# Minibinder variants against a bacterial DUF503 domain-containing protein

Target sequence: MHIGLLSIEFYLHGIGSLKDKRRIANSLKQKLRNKFNVAVAEIDTQHSHTWLKLEILTLANERARVESVLNKALAMVEAISDEEITDVHTDIFGV

Starting binder sequence: MDEAKIKKGLREKAEASPSTLVRIYRLLQEGVASPHDPEASKSDARVMIRIILESVPEVAAEANQ

In silico complex, binder last:
């Protein structure tokens, strides 16, 4: 079994309210959950209207499947979001 | 799959990166609580939560802070 963790950090230019940030975050989370077999949550940035950090988790028997899911999830986020991505971190390990 | 092997891998990961297991545990809990996730995925998440608790019980204490 393999565990994959993808962390994506955004800086949200021109977002002036938590309401608008939450709309962006919830839209991304829903799209990720609908497209992929992943768990996703906002981490550490819930009280910020300028920063958004999402963490995405997937499990699979094969490392290659974990890599494929996380690569496709990142590609989808890059394609659908106009927000600046400031950091990406991936950790994949066998258990 | 061998649960003893999985537990060993989790303990090794906890030694190398303790915060990674805390983040994984939190994300698994989010999946179990999600109204949108299929029940099969929640079942897999619950099994992994149990295995984490059996192998690295300090993770739950840290995750709930």
């Amino acid at each position: 079994m393999h565990i994959g963790l993808l962390s994506i950090e955004f800086y949200l230019h021109g977002i002036g309210s938590l309401k608008d940030k939450r709309r962006i975050a919830n839209s991304l989370k829903q799209k990720l959950r609908n497209k992929f077999n992943v768990a996703v949550a906002e981490i550490d940035t819930q009280h910020s209207h300028t920063w958004l950090k999402l963490e995405i988790l997937t499990l699979a028997n094969e490392r290659a499947r974990v890599e494929s899911v996380l690569n496709k999830a990142l590609a989808m986020v890059e394609a659908i979001s106009d927000e600046e991505i400031t950091d990406v971190h991936t950790d994949i390990f066998g258990v | 799959m061998d649960e003893a092997k999985i537990k060993k891998g989790l303990r090794e990961k906890a030694e190398a990166s303790p915060s990674t297991l805390v983040r994984i545990y939190r994300l698994l809990q989010e999946g179990v609580a999600s109204p949108h996730d299929p029940e099969a995925s929640k079942s897999d998440a619950r099994v992994m939560i149990r295995i984490i608790l059996e192998s690295v019980p300090e993770v739950a204490a840290e995750a709930n802070q």

Every structure and every effect on binding described here is a computational prediction, not a measurement.

## Helices 1 and 2 against the target's strands

Relative to the starting design, which is the first baseline, L28I probably binds worse. Binder L28, in helix 2, rests against target L57, whereas the variant cannot be placed on the target with confidence. Isoleucine is just as hydrophobic as leucine but branches closer to the backbone, so the problem may be its shape or its lower preference for a helix.

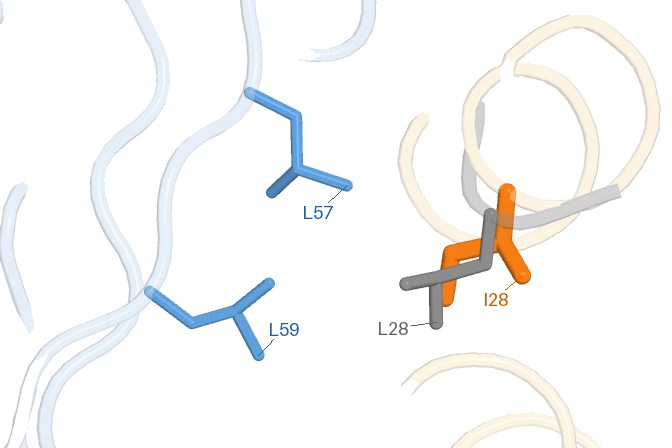
L28I beside target L57 and L59, with the old side chain in gray, the new one in orange and target residues in blue. Each close-up shows one of several predicted models, with close polar atoms joined by dashes; the text counts only contacts that most of the models share.

With K13A, predicted binding weakens. Binder K13, in helix 1, forms a salt bridge with target D91 and lies against target F93. The variant has no reliable binding arrangement to inspect, but a methyl group cannot form the salt bridge and is probably too short to cover the aromatic ring.

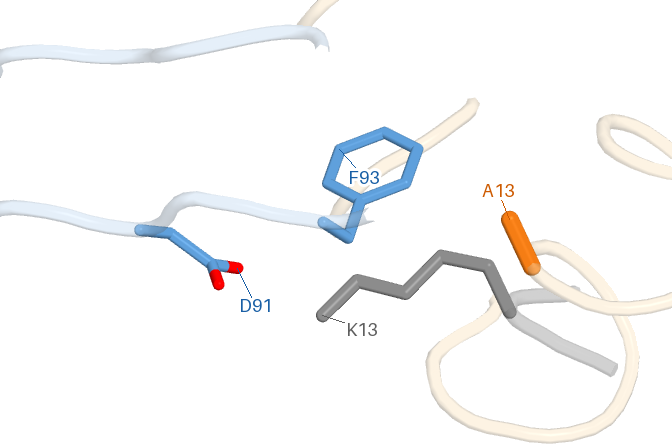
K13A with target D91 and F93.

When introduced into the starting binder, K13I is predicted to improve binding. I13 gives up the salt bridge to target D91 but keeps the contact with F93, which suggests that nonpolar cover for the ring matters more here than the charge pair. In helix 2, binder T20, I24 and L27 gain contacts with target F93, L5 and A39 respectively, while binder E30 loses its contact with target A41. K13I joins the baseline.

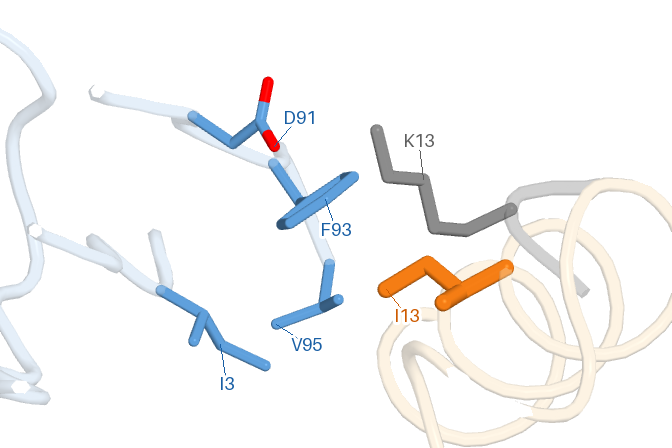
K13I among target I3, D91, F93 and V95.

The expected effect of L27N on affinity is strongly detrimental. Binder L27, in helix 2, nestles among target A39, V40, A41, E55 and L57, and with asparagine there the binder has no dependable placement. A polar amide on this largely nonpolar patch would probably lose its surrounding water without gaining enough hydrogen bonds in return.

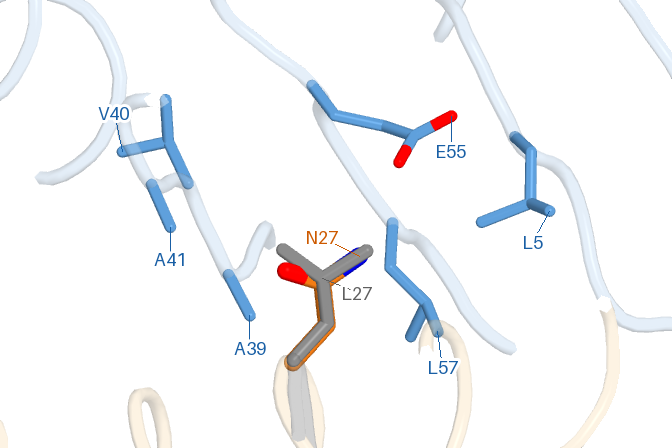
L27N, with the variant laid onto the baseline's pose, near target L5, A39, V40, A41, E55 and L57.

Relative to the baseline, I6V probably binds far better. Both side chains at this helix 1 position touch target V95, and the new contact appears in helix 3, where binder M48 reaches target L59. The smaller valine may let the helices settle more closely on the target, though the contacts explain only part of so large a gain. The baseline becomes I6V/K13I.

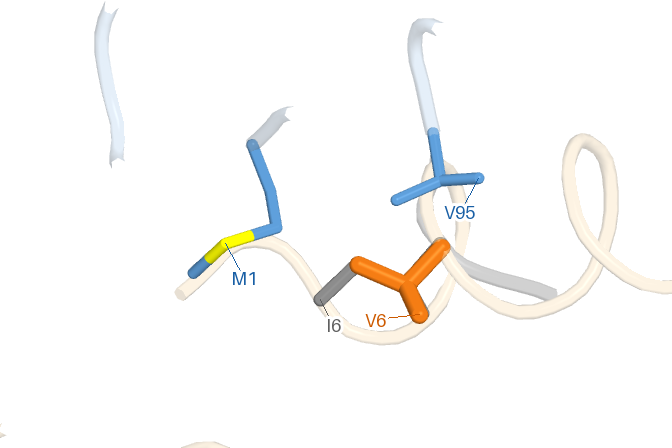
I6V with target M1 and V95.

## Along helices 2 and 3

With D44E, modelled binding weakens. Binder D44, in helix 3, sits against target M1, while the longer glutamate only grazes target M1, L59 and N61. The hydrogen bond from binder S41 to target N37 also disappears. Since the charge is unchanged, the extra length is the likely cause, and D44 stays.

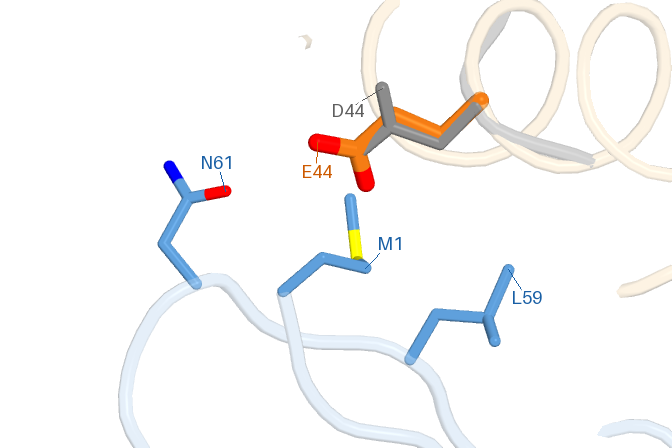
Binder edit D44E near target M1, L59 and N61.

When introduced into the baseline, R23H is predicted to impair binding severely. Binder R23, in helix 2, lies along target E55 and forms a salt bridge with it. Histidine touches target E55 and I43 but makes no salt bridge, and binder I24 loses contact with target L5. Being shorter and mostly uncharged at neutral pH, histidine is probably a poor partner for the glutamate.

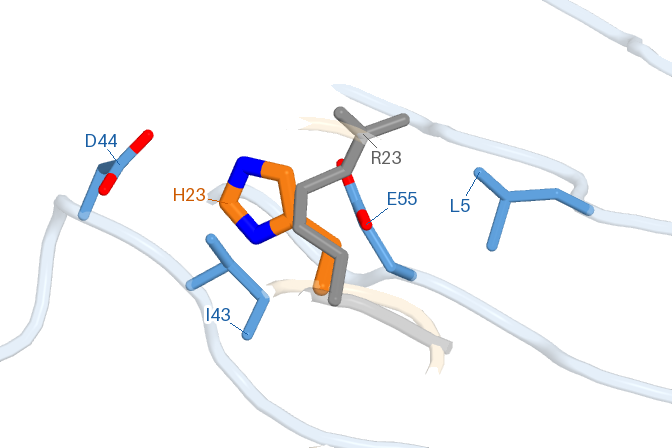
R23H with target L5, I43, D44 and E55.

The computed effect of V32L on affinity is detrimental. Neither valine nor leucine at this helix 2 position makes a lasting contact with the target, so the contacts do not explain the result. The baseline keeps V32.

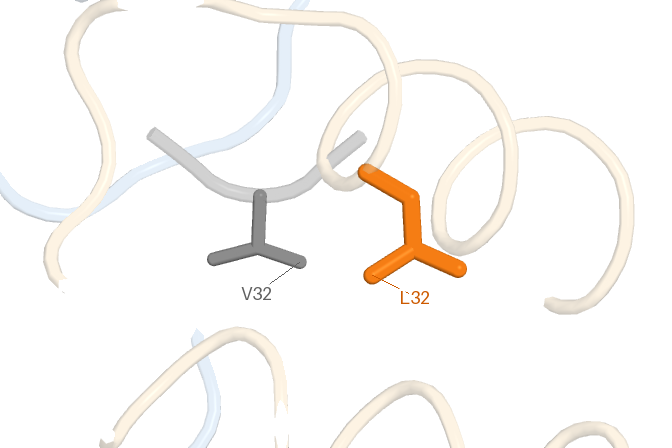
V32L, with the old binder laid onto the new pose and no target residue close enough to draw.

Relative to the baseline, L27F probably binds far worse. The snug seat of leucine among target A39, V40, A41, E55 and L57 gives way to a complex of uncertain geometry. Phenylalanine keeps the position hydrophobic, but its rigid ring may be too bulky. Together with L27N, this suggests that the site selects for both size and nonpolar character.

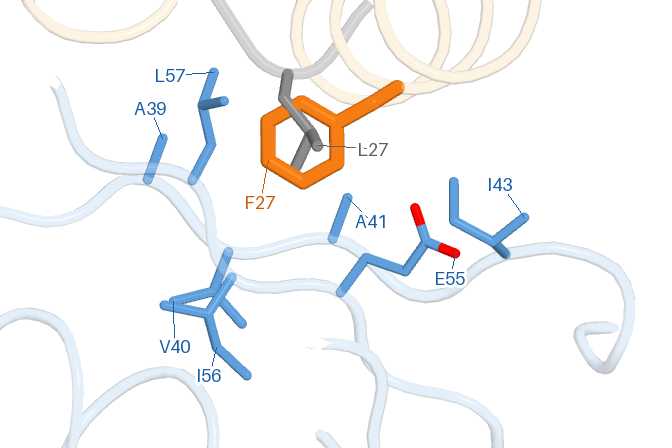
L27F among target A39, V40, A41, I43, E55, I56 and L57.

With L28V, predicted binding weakens sharply. In this baseline, binder L28 reaches both target L57 and L59, while the valine variant does not dock convincingly. Valine branches next to the backbone, as isoleucine does, and is shorter still. Both results are consistent with a need for leucine's reach and shape, and the baseline remains I6V/K13I.

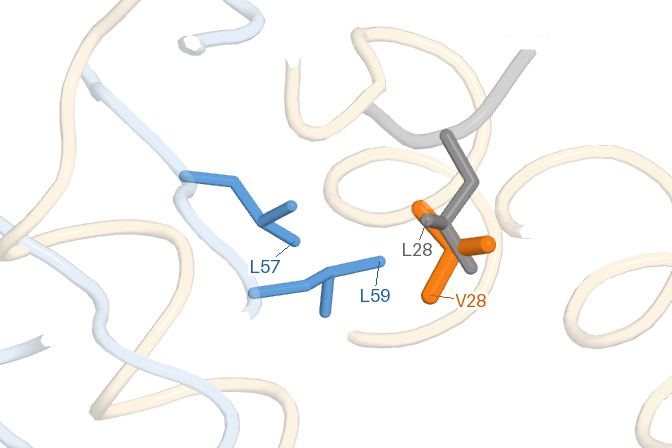
L28V, with the variant laid onto the baseline's pose, beside target L57 and L59.

## The binder's loop and the start of helix 3

When introduced into the baseline, D37F is predicted to improve binding. Binder D37, in the loop between helices 2 and 3, has no consistent partner on the target, whereas phenylalanine lies against target N37 and V38. Neighbouring binder H36 gains a contact with target R33 and a hydrogen bond to target N34, although binder I24 loses touch with target L57. The ring probably anchors the loop and so widens the interface. The baseline becomes I6V/K13I/D37F.

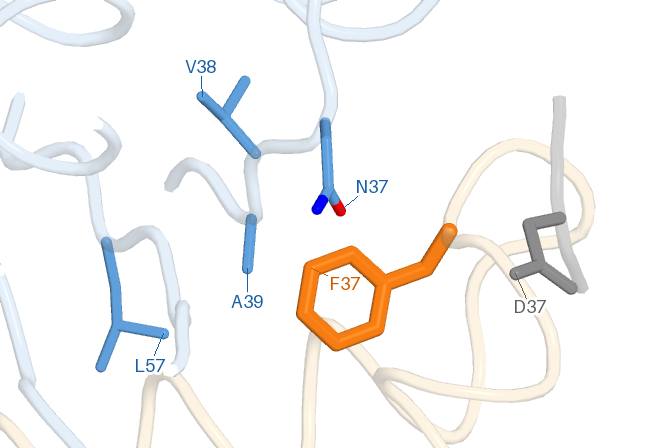
D37F, with the old binder laid onto the new pose, near target N37, V38, A39 and L57.

The expected effect of F37I on affinity is detrimental. Isoleucine only brushes target V38 and A39, and binder P38 loses its contact with target N37. Binder I24 regains target L57, but this apparently does not compensate. Hydrophobicity alone seems insufficient here without the reach and broad face of the ring, so F37 stays.

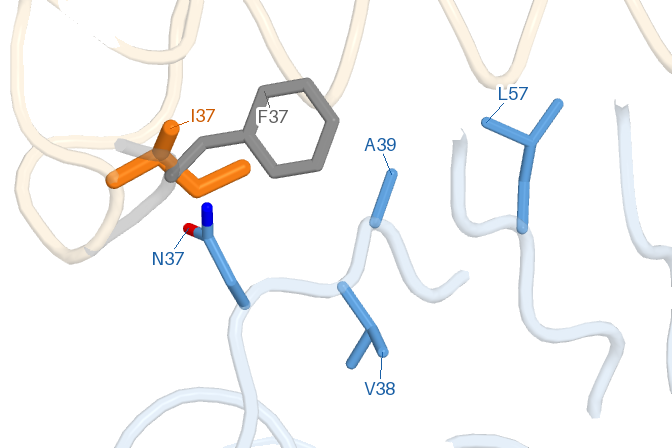
F37I with target N37, V38, A39 and L57.

Relative to the baseline, S41A probably binds about the same. Binder S41, in helix 3, hydrogen-bonds to target N37 in the starting design, but in this baseline it merely skims target L59, as does alanine. The hydroxyl therefore seems to contribute little at this stage. The edit is not carried forward.

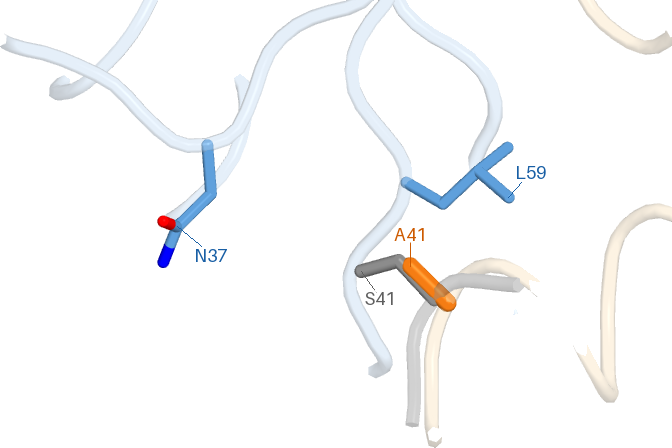
S41A near target N37 and L59.

With H36D, predicted binding holds roughly steady. Both loop side chains lean on target R33, and aspartate replaces the hydrogen bond to target N34 with one to target Q30. One polar contact plausibly offsets the other, and the baseline keeps H36.

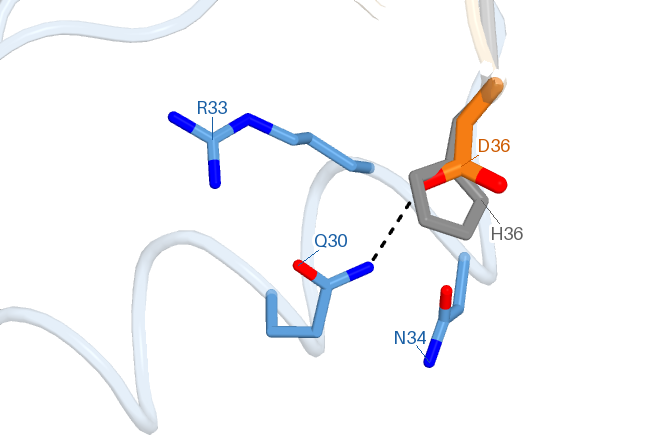
H36D with target Q30, R33 and N34.

## Helices 1 and 3 near the target's terminal strands

When introduced into the baseline, I13W is predicted to impair binding greatly. Tryptophan still touches target F93, but contacts change elsewhere: binder K5 loses target V95, binder T20 loses target F93, and binder M48 trades target L59 for V95. The large indole probably pushes the helices out of their previous fit, even though its own contact survives.

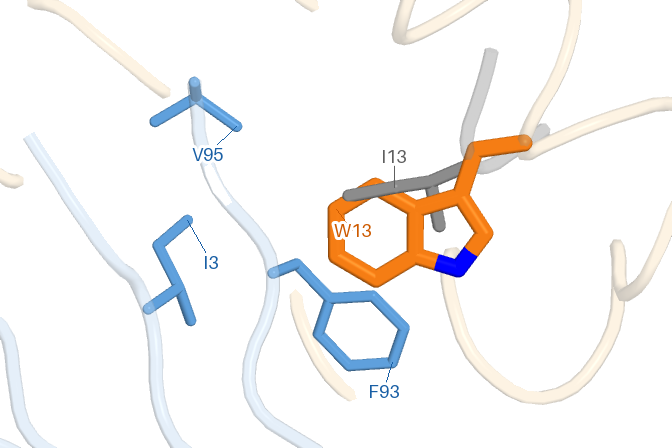
I13W among target I3, F93 and V95.

Little or no effect on affinity is expected from M48Y. Binder M48, in helix 3, covers target M1, I3 and L59. Tyrosine keeps I3 and L59 and exchanges M1 for target V95, while binder F37 gains a contact with target L59. This patch seems to accept either large side chain, and M48 is retained.

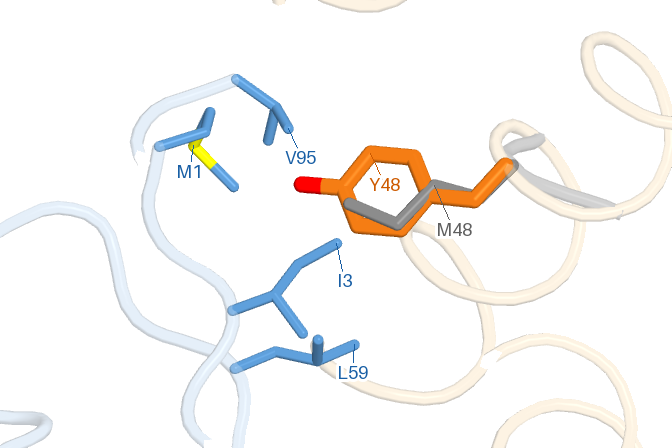
M48Y with target M1, I3, L59 and V95.

## The whole interface

The best design of the series is I6V/K13I/D37F. It is predicted to bind far better than the starting design, and its interface is modelled with confidence.

Final binder sequence: MDEAKVKKGLREIAEASPSTLVRIYRLLQEGVASPHFPEASKSDARVMIRIILESVPEVAAEANQ

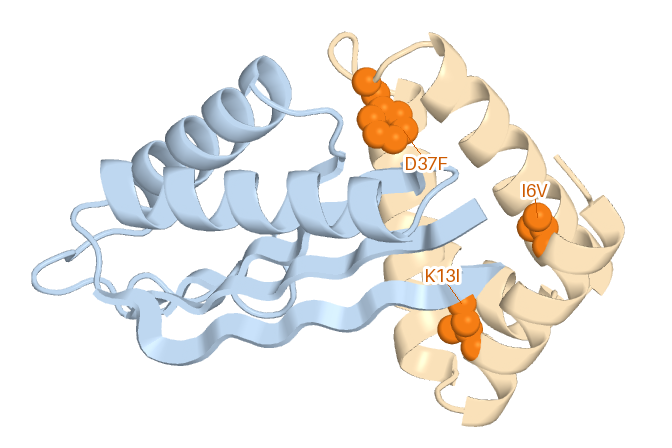
The final complex, with the target in pale blue, the binder in pale orange and the side chains that differ from the start as orange spheres.

## What the target wants from a binder

The predictions favor a closely fitted hydrophobic face against the target's strands, centred on helix 2. Binder L27 sits among target A39, V40, A41, E55 and L57, binder L28 meets target L57 and L59, and binder I24 covers target I3, L5 and F93. Leucine is preferred over the alternatives tried at both 27 and 28. Beside this patch, the predictions favor arginine at binder position 23, paired with target E55.

On helix 1, they favor moderately sized nonpolar side chains: valine at 6 against target V95, and isoleucine at 13 against target F93, even at the cost of a salt bridge. In the loop, they favor phenylalanine at 37 against target N37 and V38, and on helix 3, aspartate at 44 beside target M1. There is more latitude at binder positions 36 (histidine or aspartate), 41 (serine or alanine) and 48 (methionine or tyrosine).

The binder edits that the predictions disfavor most are asparagine or phenylalanine at 27, valine at 28, histidine at 23 and tryptophan at 13. They also count against isoleucine at 28 or 37, alanine at 13, glutamate at 44 and leucine at 32. Overall, they reward matching each side chain's size and shape to its patch of the target more than simply adding hydrophobic bulk.